The target is an SRPBCC family protein from Arthrobacter.

Target sequence: MPWFRSKRNGPSGVPSLFTVRNSRVVPAEPHAVWNLIRPAEKARLLNSDIVQTFSAPAQPEVGGAIECFLAVVDGEEQFSAIVVLEEIENRLAVVRNWGSHDPLSRQEYHLAPSGEGTELTLISFFSHGPDAPVSLEKHQAGHHAWNEEYLTAVERYFTGV

Starting minibinder: DYTLAEVAELLKDDEDVTFEAESEDDDDTFDIRFYFPDNNAVLTIRFTRDDDGDSADLSYRKDQ

Here is the predicted structure of the unmutated complex.
């Protein structure tokens, strides 16, 4: 169910936007990090649950207008799609994301040189309202955990661990 | 009315778009659908998987 589409009687029931931020310096230059995280087909390298990626239309050098993933988690297929809202090579990717189990979300990937490495910052935007099935704290913790797993995967890719 | 590129632009702007996915026969065909409630429209991406590789077909349909 879409979280931000919940309705309540009275003005107190309107969902609000929240953010979480996670950051890590990874031991690779910005262009190497960029080539790992873009286009979306690279997600197979970061998440072993992803079994297939697609682009629509196919654009090998640029990616598709819509980039899609199929993951298998605990034997269950999960589909998701992204649309790139903004992309600045080696510096910034901003996406809008949909999932078969999740409401609409927005994710930002910021890359900045940091010594010989890259400071990779993930900023997640999500809505949360009084009708949500979990507390705001749990919702935020989930986004923090996902972002940390992603950062760990990127770090491991370059360190080999 | 819309090209596929223009449909992708609609996905960037519309906050009310909902998402659905389903598999068909033997999990060889997968449909991903975006529903645009304001336009009464559906964007469908149909993926077909076979031994020679995967393909994707994009279609946009406005219901009346």
């Amino acid at each position: 169910m879409p979280w931000f589409r919940s309705k309540r009687n009275g003005p107190s029931g309107v969902p609000s936007l929240f953010t979480v931020r996670n950051s890590r310096v990874v031991p690779a230059e910005p262009h190497a990090v960029w080539n790992l995280i873009r286009p979306a087909e690279k997600a197979r390298l970061l998440n072993s649950d992803i079994v297939q990626t697609f682009s629509a239309p196919a654009q090998p050098e640029v990616g598709g207008a819509i980039e899609c993933f199929l993951a298998v988690v605990d034997g269950e297929e999960q589909f998701s799609a992204i649309v790139v809202l903004e992309e600045i090579e080696n510096r910034l990717a901003v996406v809008r994301n949909w999932g078969s189990h999740d409401p609409l979300s927005r994710q930002e990937y910021h890359l900045a040189p940091s010594g010989e490495g890259t400071e990779l910052t993930l900023i997640s935007f999500f809505s949360h309202g009084p009708d949500a099935p979990v507390s705001l704290e749990k919702h935020q913790a989930g986004h923090h955990a996902w972002n940390e797993e992603y950062l760990t995967a990127v770090e491991r890719y370059f360190t080999g661990v | 009315d819309y090209t596929l590129a223009e449909v992708a632009e609609l996905l960037k702007d519309d906050e009310d778009v909902t998402f659905e996915a389903e598999s068909e026969d033997d999990d060889d065909t997968f449909d991903i659908r975006f529903y645009f409630p304001d336009n009464n429209a559906v964007l469908t991406i149909r993926f077909t998987r076979d031994d020679d590789g995967d393909s994707a077909d994009l279609s946009y349909r406005k219901d009346q």

All structures and changes in binding described here are computed predictions, not measurements.

## Mutant 1

If E15K/F47W/A56L is made in the starting binder, our first baseline, it is predicted to bind worse. Binder F47, on strand 3, rests against target F54 and C68, whereas tryptophan keeps only F54. The new L56 reaches the target's own A56, and K15 makes a backbone hydrogen bond to target R96. The larger ring may fit poorly, but no mutation is tested alone.

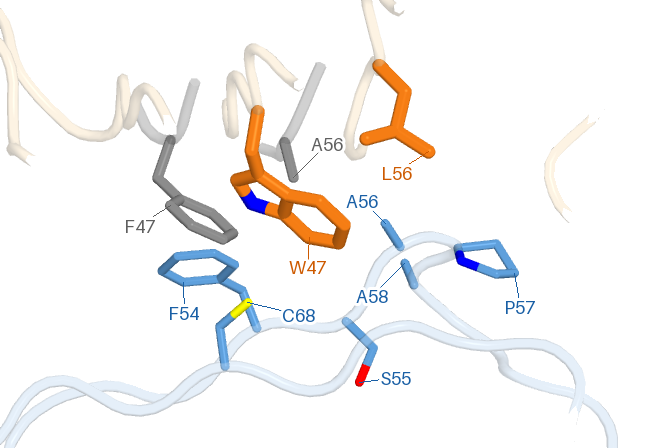
F47W and A56L near target F54, A56 and C68, with old side chains gray, new ones orange and target residues blue. Each close-up shows one of several predicted models, with close polar atoms joined by dashes; some don't hold up in repeat predictions, and the text doesn't count them.

## Mutant 2

One would expect K12W to bind more weakly than the baseline. Binder K12, in the helix, lies along target V83 and L85 and hydrogen-bonds to the V84 backbone. Tryptophan gains packing against target R96 and R106 but gives up V83 and the V84 bond. Added bulk seems a poor substitute for a slender chain with a polar tip.

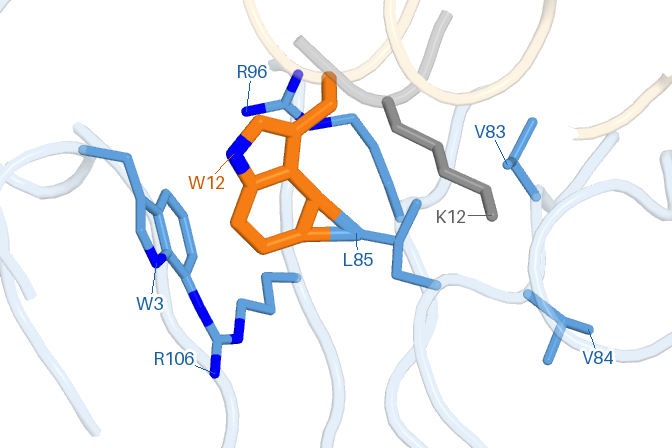
K12W beside target V83, V84, L85, R96 and R106.

## Mutant 3

Modelled with the target, F19V/F30Y/I45V appears to be a weaker binder. In the baseline, binder F19 covers target F79, S80, W98 and G99, F30 meets target F79, and I45 touches target A56 and I66. Both valines remove hydrophobic surface, which may matter, but the mutant has no reliable docked position from which to judge.

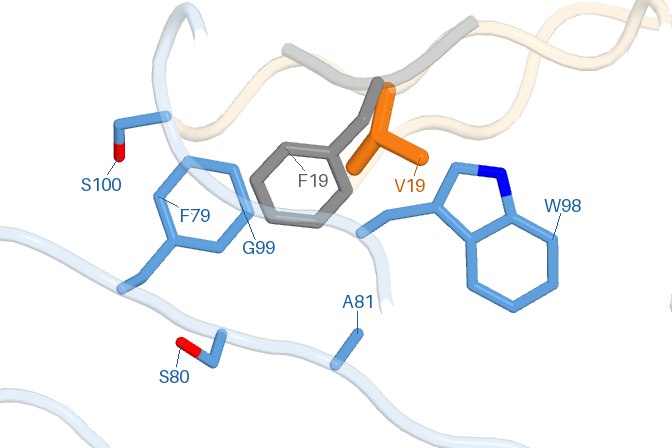
F19V near target F79, S80, W98 and G99.

## Mutant 4

With D14N/T18K/F19R, the binder is predicted to bind far worse. Binder D14 only grazes target R96, and T18 has no lasting contact. Arginine at binder position 19 puts a charge where a ring lay against target F79 and W98. That is a plausible cause, although the mutant cannot be placed with confidence.

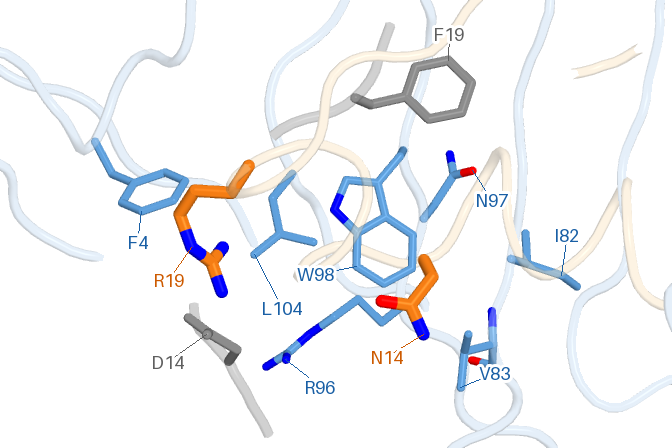
F19R and D14N, laid onto the earlier design's pose, near target V83, R96, W98 and L104.

## Mutant 5

A56S is expected to bind about as tightly as the baseline. Binder A56, on strand 4, only brushes target S55, and serine likewise skims target A56 and P57. Either small residue seems acceptable at this edge of the interface. The baseline keeps alanine.

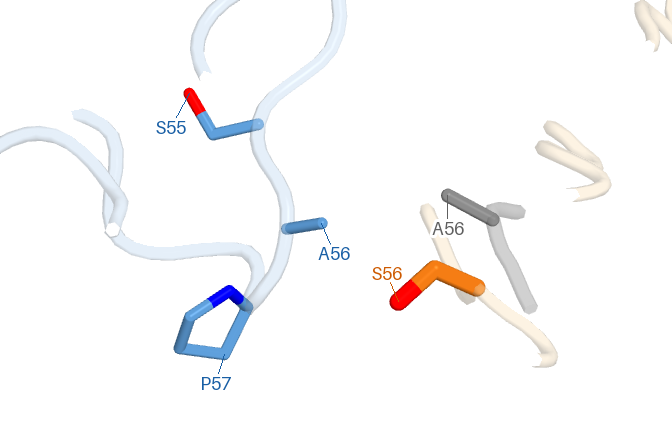
A56S beside target S55, A56 and P57.

## Mutant 6

The modelled A8I mutant appears to be a stronger binder. Alanine at this helix position hardly reaches target A65, I66 and V83. Isoleucine packs against A65 and I66, and binder F34 now meets I66 too. The larger branched side chain probably fills spare room on a nonpolar surface. A8I joins the baseline.

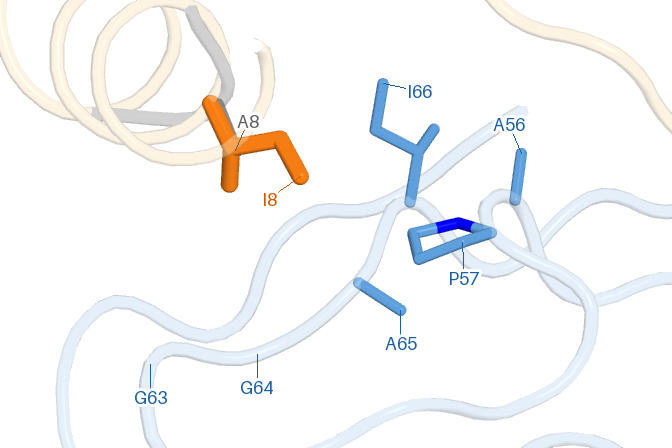
A8I beside target G64, A65 and I66.

## Mutant 7

If F19Q is made, predicted binding gets worse. Glutamine, on binder strand 1, still touches target F79 and G99 and adds a hydrogen bond to the G99 backbone, but loses S80 and W98. A polar bond apparently cannot replace a ring spanning the target's aromatic residues. This fits the earlier mutants carrying valine or arginine here.

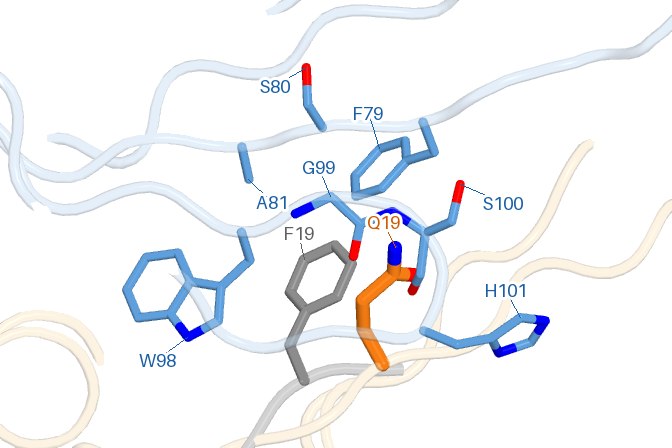
F19Q near target F79, W98 and G99.

## Mutant 8

One would expect D27Y to bind more tightly than the baseline. Binder D27, in a loop, has no stable contact, and in the starting model it sits near the like-charged target E77. Tyrosine packs against target V51, Q52 and L70, while its backbone hydrogen-bonds to Q52. The binder also shifts, with its S23 reaching target F79 and its D28 bonding to Q52. The ring probably turns an idle loop into an anchor. D27Y is carried forward.

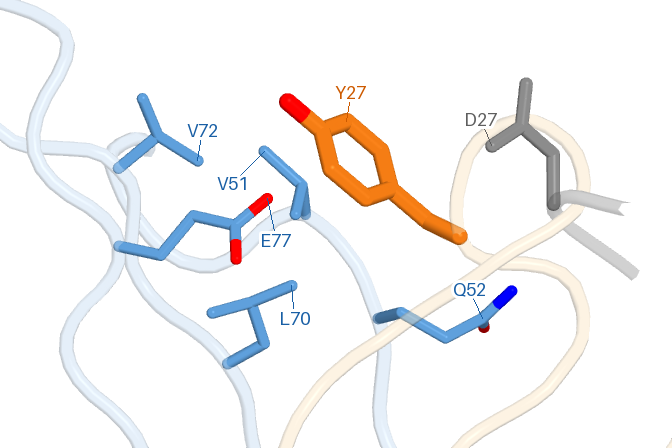
D27Y, with the old binder laid onto the new pose, near target V51, Q52, L70 and E77.

## Mutant 9

In the modelled complex, Y27G looks like a weaker binder. Glycine keeps the backbone bond to target Q52 but loses the ring's packing, and binder F30 loses target C68 and F69. Since glycine is also uncharged, the benefit of tyrosine likely goes beyond removing an acid.

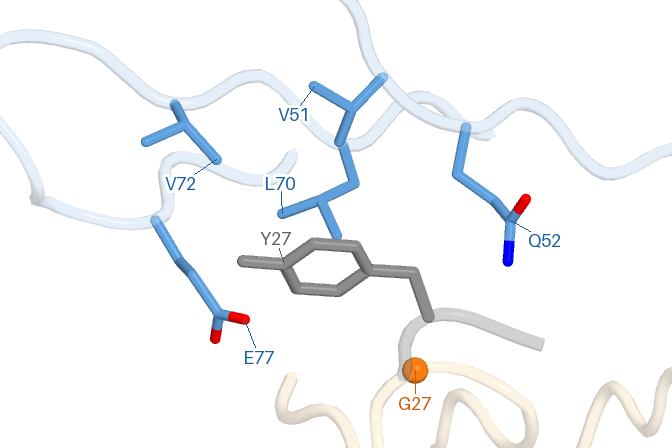
Y27G near target V51, Q52 and L70.

## Mutant 10

With F30L/A41K/F47Y, the binder is predicted to bind better. On strand 2, L30 retains target Q52, F54 and F79 but releases C68, F69 and L70. Binder Y47 keeps target F54 and trades S55, A56 and C68 for Q52. Position 41 makes no lasting contact as either residue.

Binder I32 and I45 now also meet target F54, so closer packing around that ring may explain the gain. No single mutation can be credited, and all three enter the baseline.

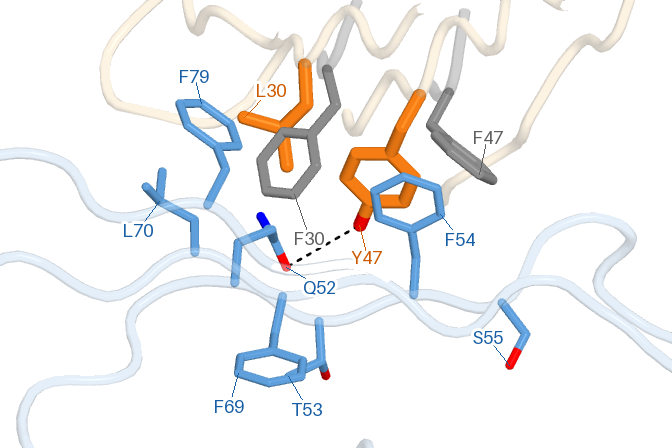
F30L and F47Y around target Q52, F54 and F79.

## Mutant 11

D14N should, by prediction, bind about as tightly as the baseline. Binder D14, in a loop, bonds through its backbone to target R96, while asparagine only skirts R96 and L104. Neither that bond nor the charge seems essential, which points suspicion in mutant 4 toward the other mutations. The baseline keeps D14.

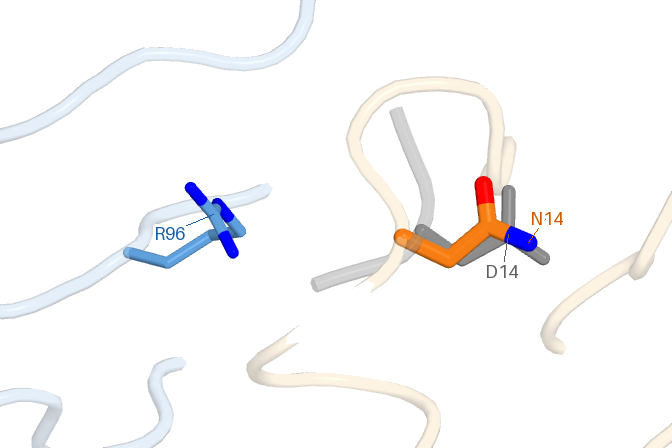
D14N beside target R96.

## Mutant 12

The K12D model suggests a weaker binder. Baseline K12 hydrogen-bonds to the backbones of target G63 and V84. Aspartate loses these bonds and the packing on target V83, though it retains L85 and the backbone bond to R96. It is short and cannot donate to backbone carbonyls. As with tryptophan, losing lysine's reach to the target backbone is a likely cause.

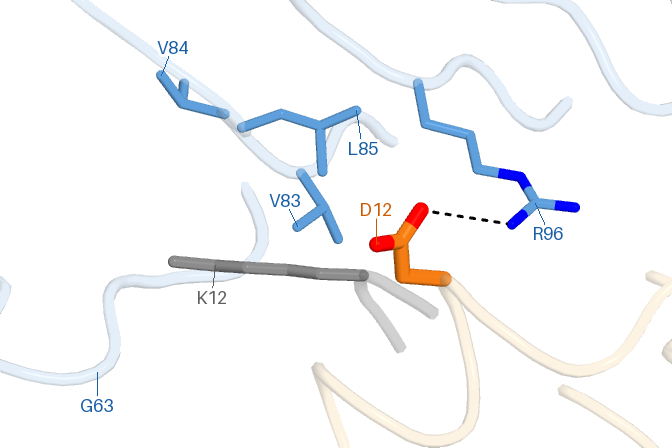
K12D near target G63, V83, V84 and L85.

## Mutant 13

If F19L/S23M/Y27F is made, the binder is expected to bind far worse. Its L19 keeps target W98 and S100 but loses F79, A81 and G99. Binder M23 exchanges serine's hydrogen bond to target E77 for packing on L70 and F79. Binder F27 holds only L70, losing target V51, V72, E77 and the Q52 bond. Two apparent anchors recede together, so their shares of the loss are unknown.

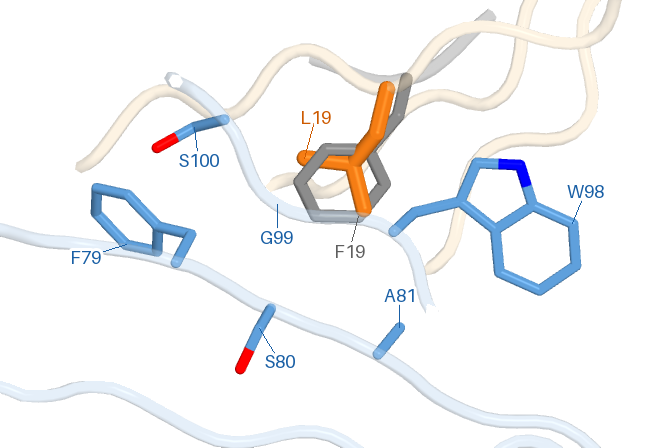
F19L near target F79, A81, W98 and S100.

## Mutant 14

One would expect D13N to bind about as well as the baseline. At this binder helix position, aspartate and asparagine both make only glancing contact with target R96, so the charge probably adds little. Binder K12 loses its bond to target G63 without evident cost. D13 stays.

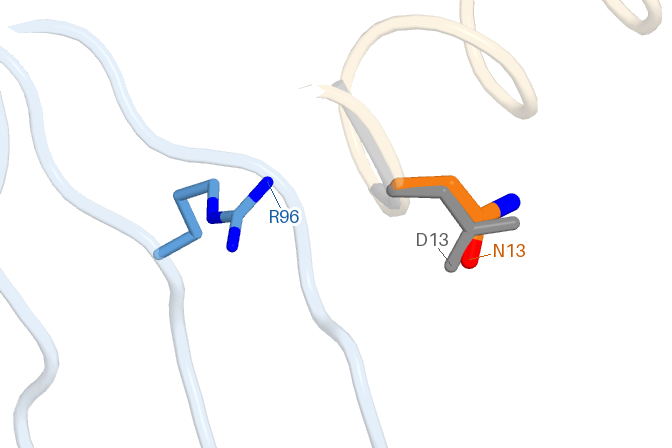
D13N beside target R96.

## Mutant 15

Modelled on the target, I45F appears to be a much weaker binder. Binder I45, on strand 3, fits against target F54, A56 and I66, but phenylalanine keeps only A56. Binder I32 also loses target F54, and L30 loses Q52. The rigid ring probably disrupts a cluster that suits isoleucine's shape.

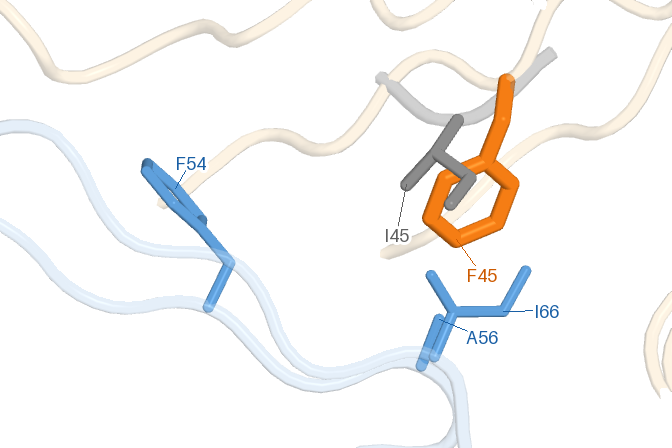
I45F among target F54, A56 and I66.

## Mutant 16

With V7A/K12A/E22V, predicted binding is far worse. Binder position 7 stays off the target, and position 22 only grazes target F79 before and after. Alanine at 12 keeps just the backbone bond to target R96, losing G63, V83, V84 and L85. This agrees with the other K12 replacements, though the accompanying mutations could contribute, perhaps through the binder's fold.

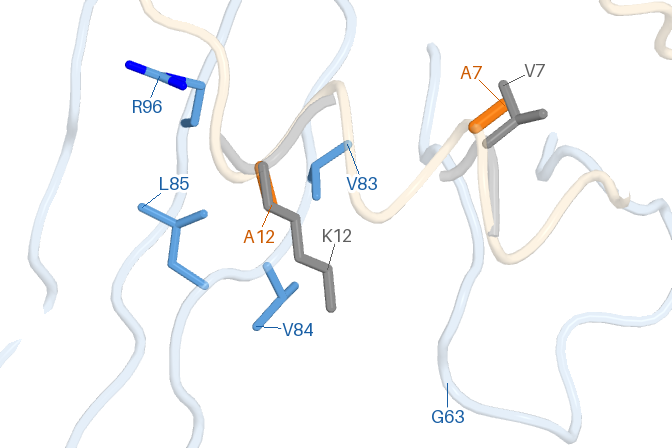
K12A and V7A, with target G63, V83, V84, L85 and R96.

## Mutant 17

S23A is expected to bind about as tightly as the baseline. On binder strand 1, serine hydrogen-bonds to target E77, whereas alanine only brushes L70, E77 and F79. The bond seems dispensable, perhaps because water can replace it. The baseline keeps S23.

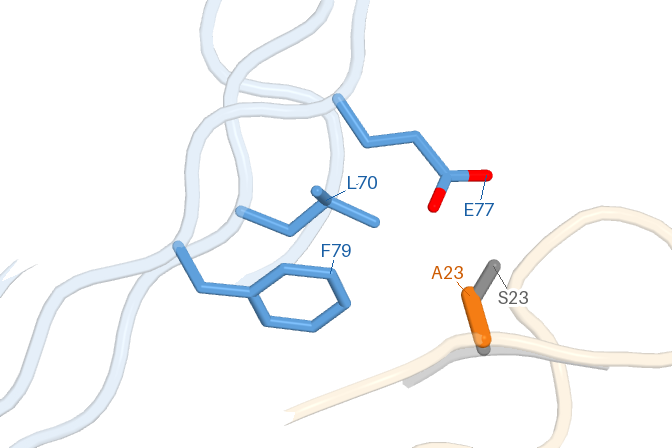
S23A near target L70, E77 and F79.

## Mutant 18

The modelled I32T mutant looks like a much weaker binder. Binder I32, on strand 2, packs against target F54 and C68, and threonine leaves both, touching F79 instead. Threonine is also branched, but smaller and polar, so it probably underfills this hydrophobic site and places a hydroxyl in unfavorable surroundings.

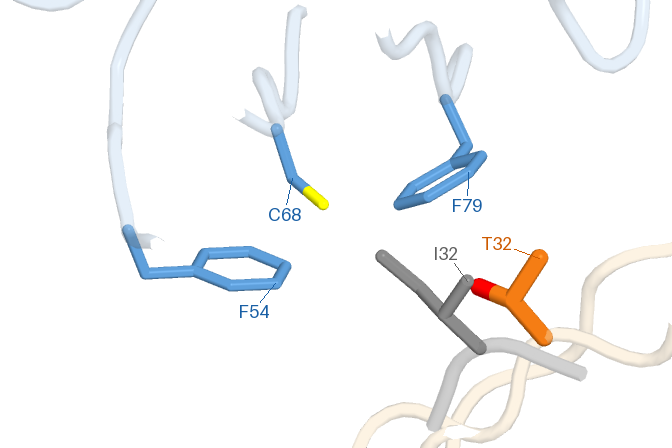
I32T near target F54, C68 and F79.

## Mutant 19

If L11K/V17A/L43R is made, the binder is predicted to bind far worse. In the baseline, binder L11 nestles against target I66, V83 and W98, V17 lies on W98, and L43 just reaches I66. Introducing charges and trimming valine plausibly spoils this nonpolar patch or the binder's own core. No dependable complex emerges, so the cause remains uncertain.

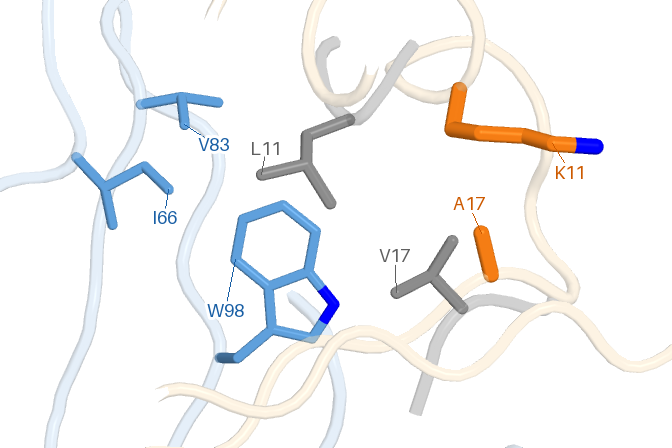
L11K and V17A, laid onto the earlier design's pose, near target I66, V83 and W98.

## Final design

The best design carries A8I/D27Y/F30L/A41K/F47Y. It is predicted to bind far better than the starting binder, with a confidently modelled interface.

Final sequence: DYTLAEVIELLKDDEDVTFEAESEDDYDTLDIRFYFPDNNKVLTIRYTRDDDGDSADLSYRKDQ

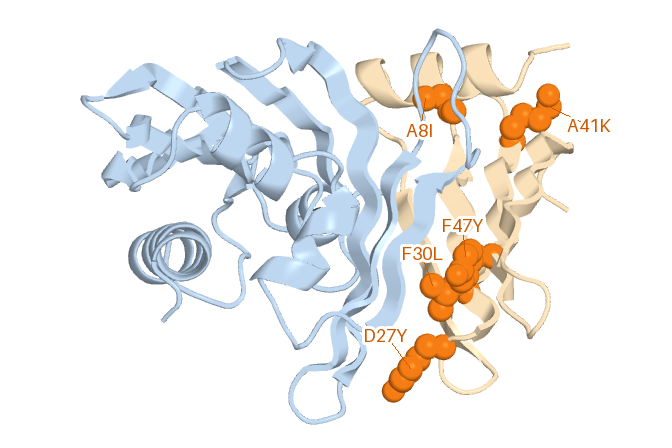
The whole final complex, with the target pale blue, the binder pale orange and side chains that differ from the start as orange spheres.

## What the target wants

The predictions favor well-fitted hydrophobic side chains across the target's strands. Isoleucine at binder position 8 covers target A65 and I66, alongside binder L11 and F34, which reach I66 and W98. Phenylalanine at binder position 19 spans target F79 and W98, and every mutant replacing it fares worse. Around target F54, the models prefer isoleucine at binder positions 32 and 45, with L30 and Y47 supported only as part of a combined change.

Two further binder positions combine packing with hydrogen bonds. Lysine at 12 lies over target V83 and L85 and reaches the backbone of V84, while tyrosine at 27 covers target V51, L70 and V72. Binder positions 13, 14, 23 and 56 tolerate the conservative changes tried, without predicted gain.

The predictions argue against polar residues at binder positions 19 and 32, a bulky ring at 45, replacing K12, and stripping the ring from 27. More tentatively, they discourage charges in the patch around target I66 and W98.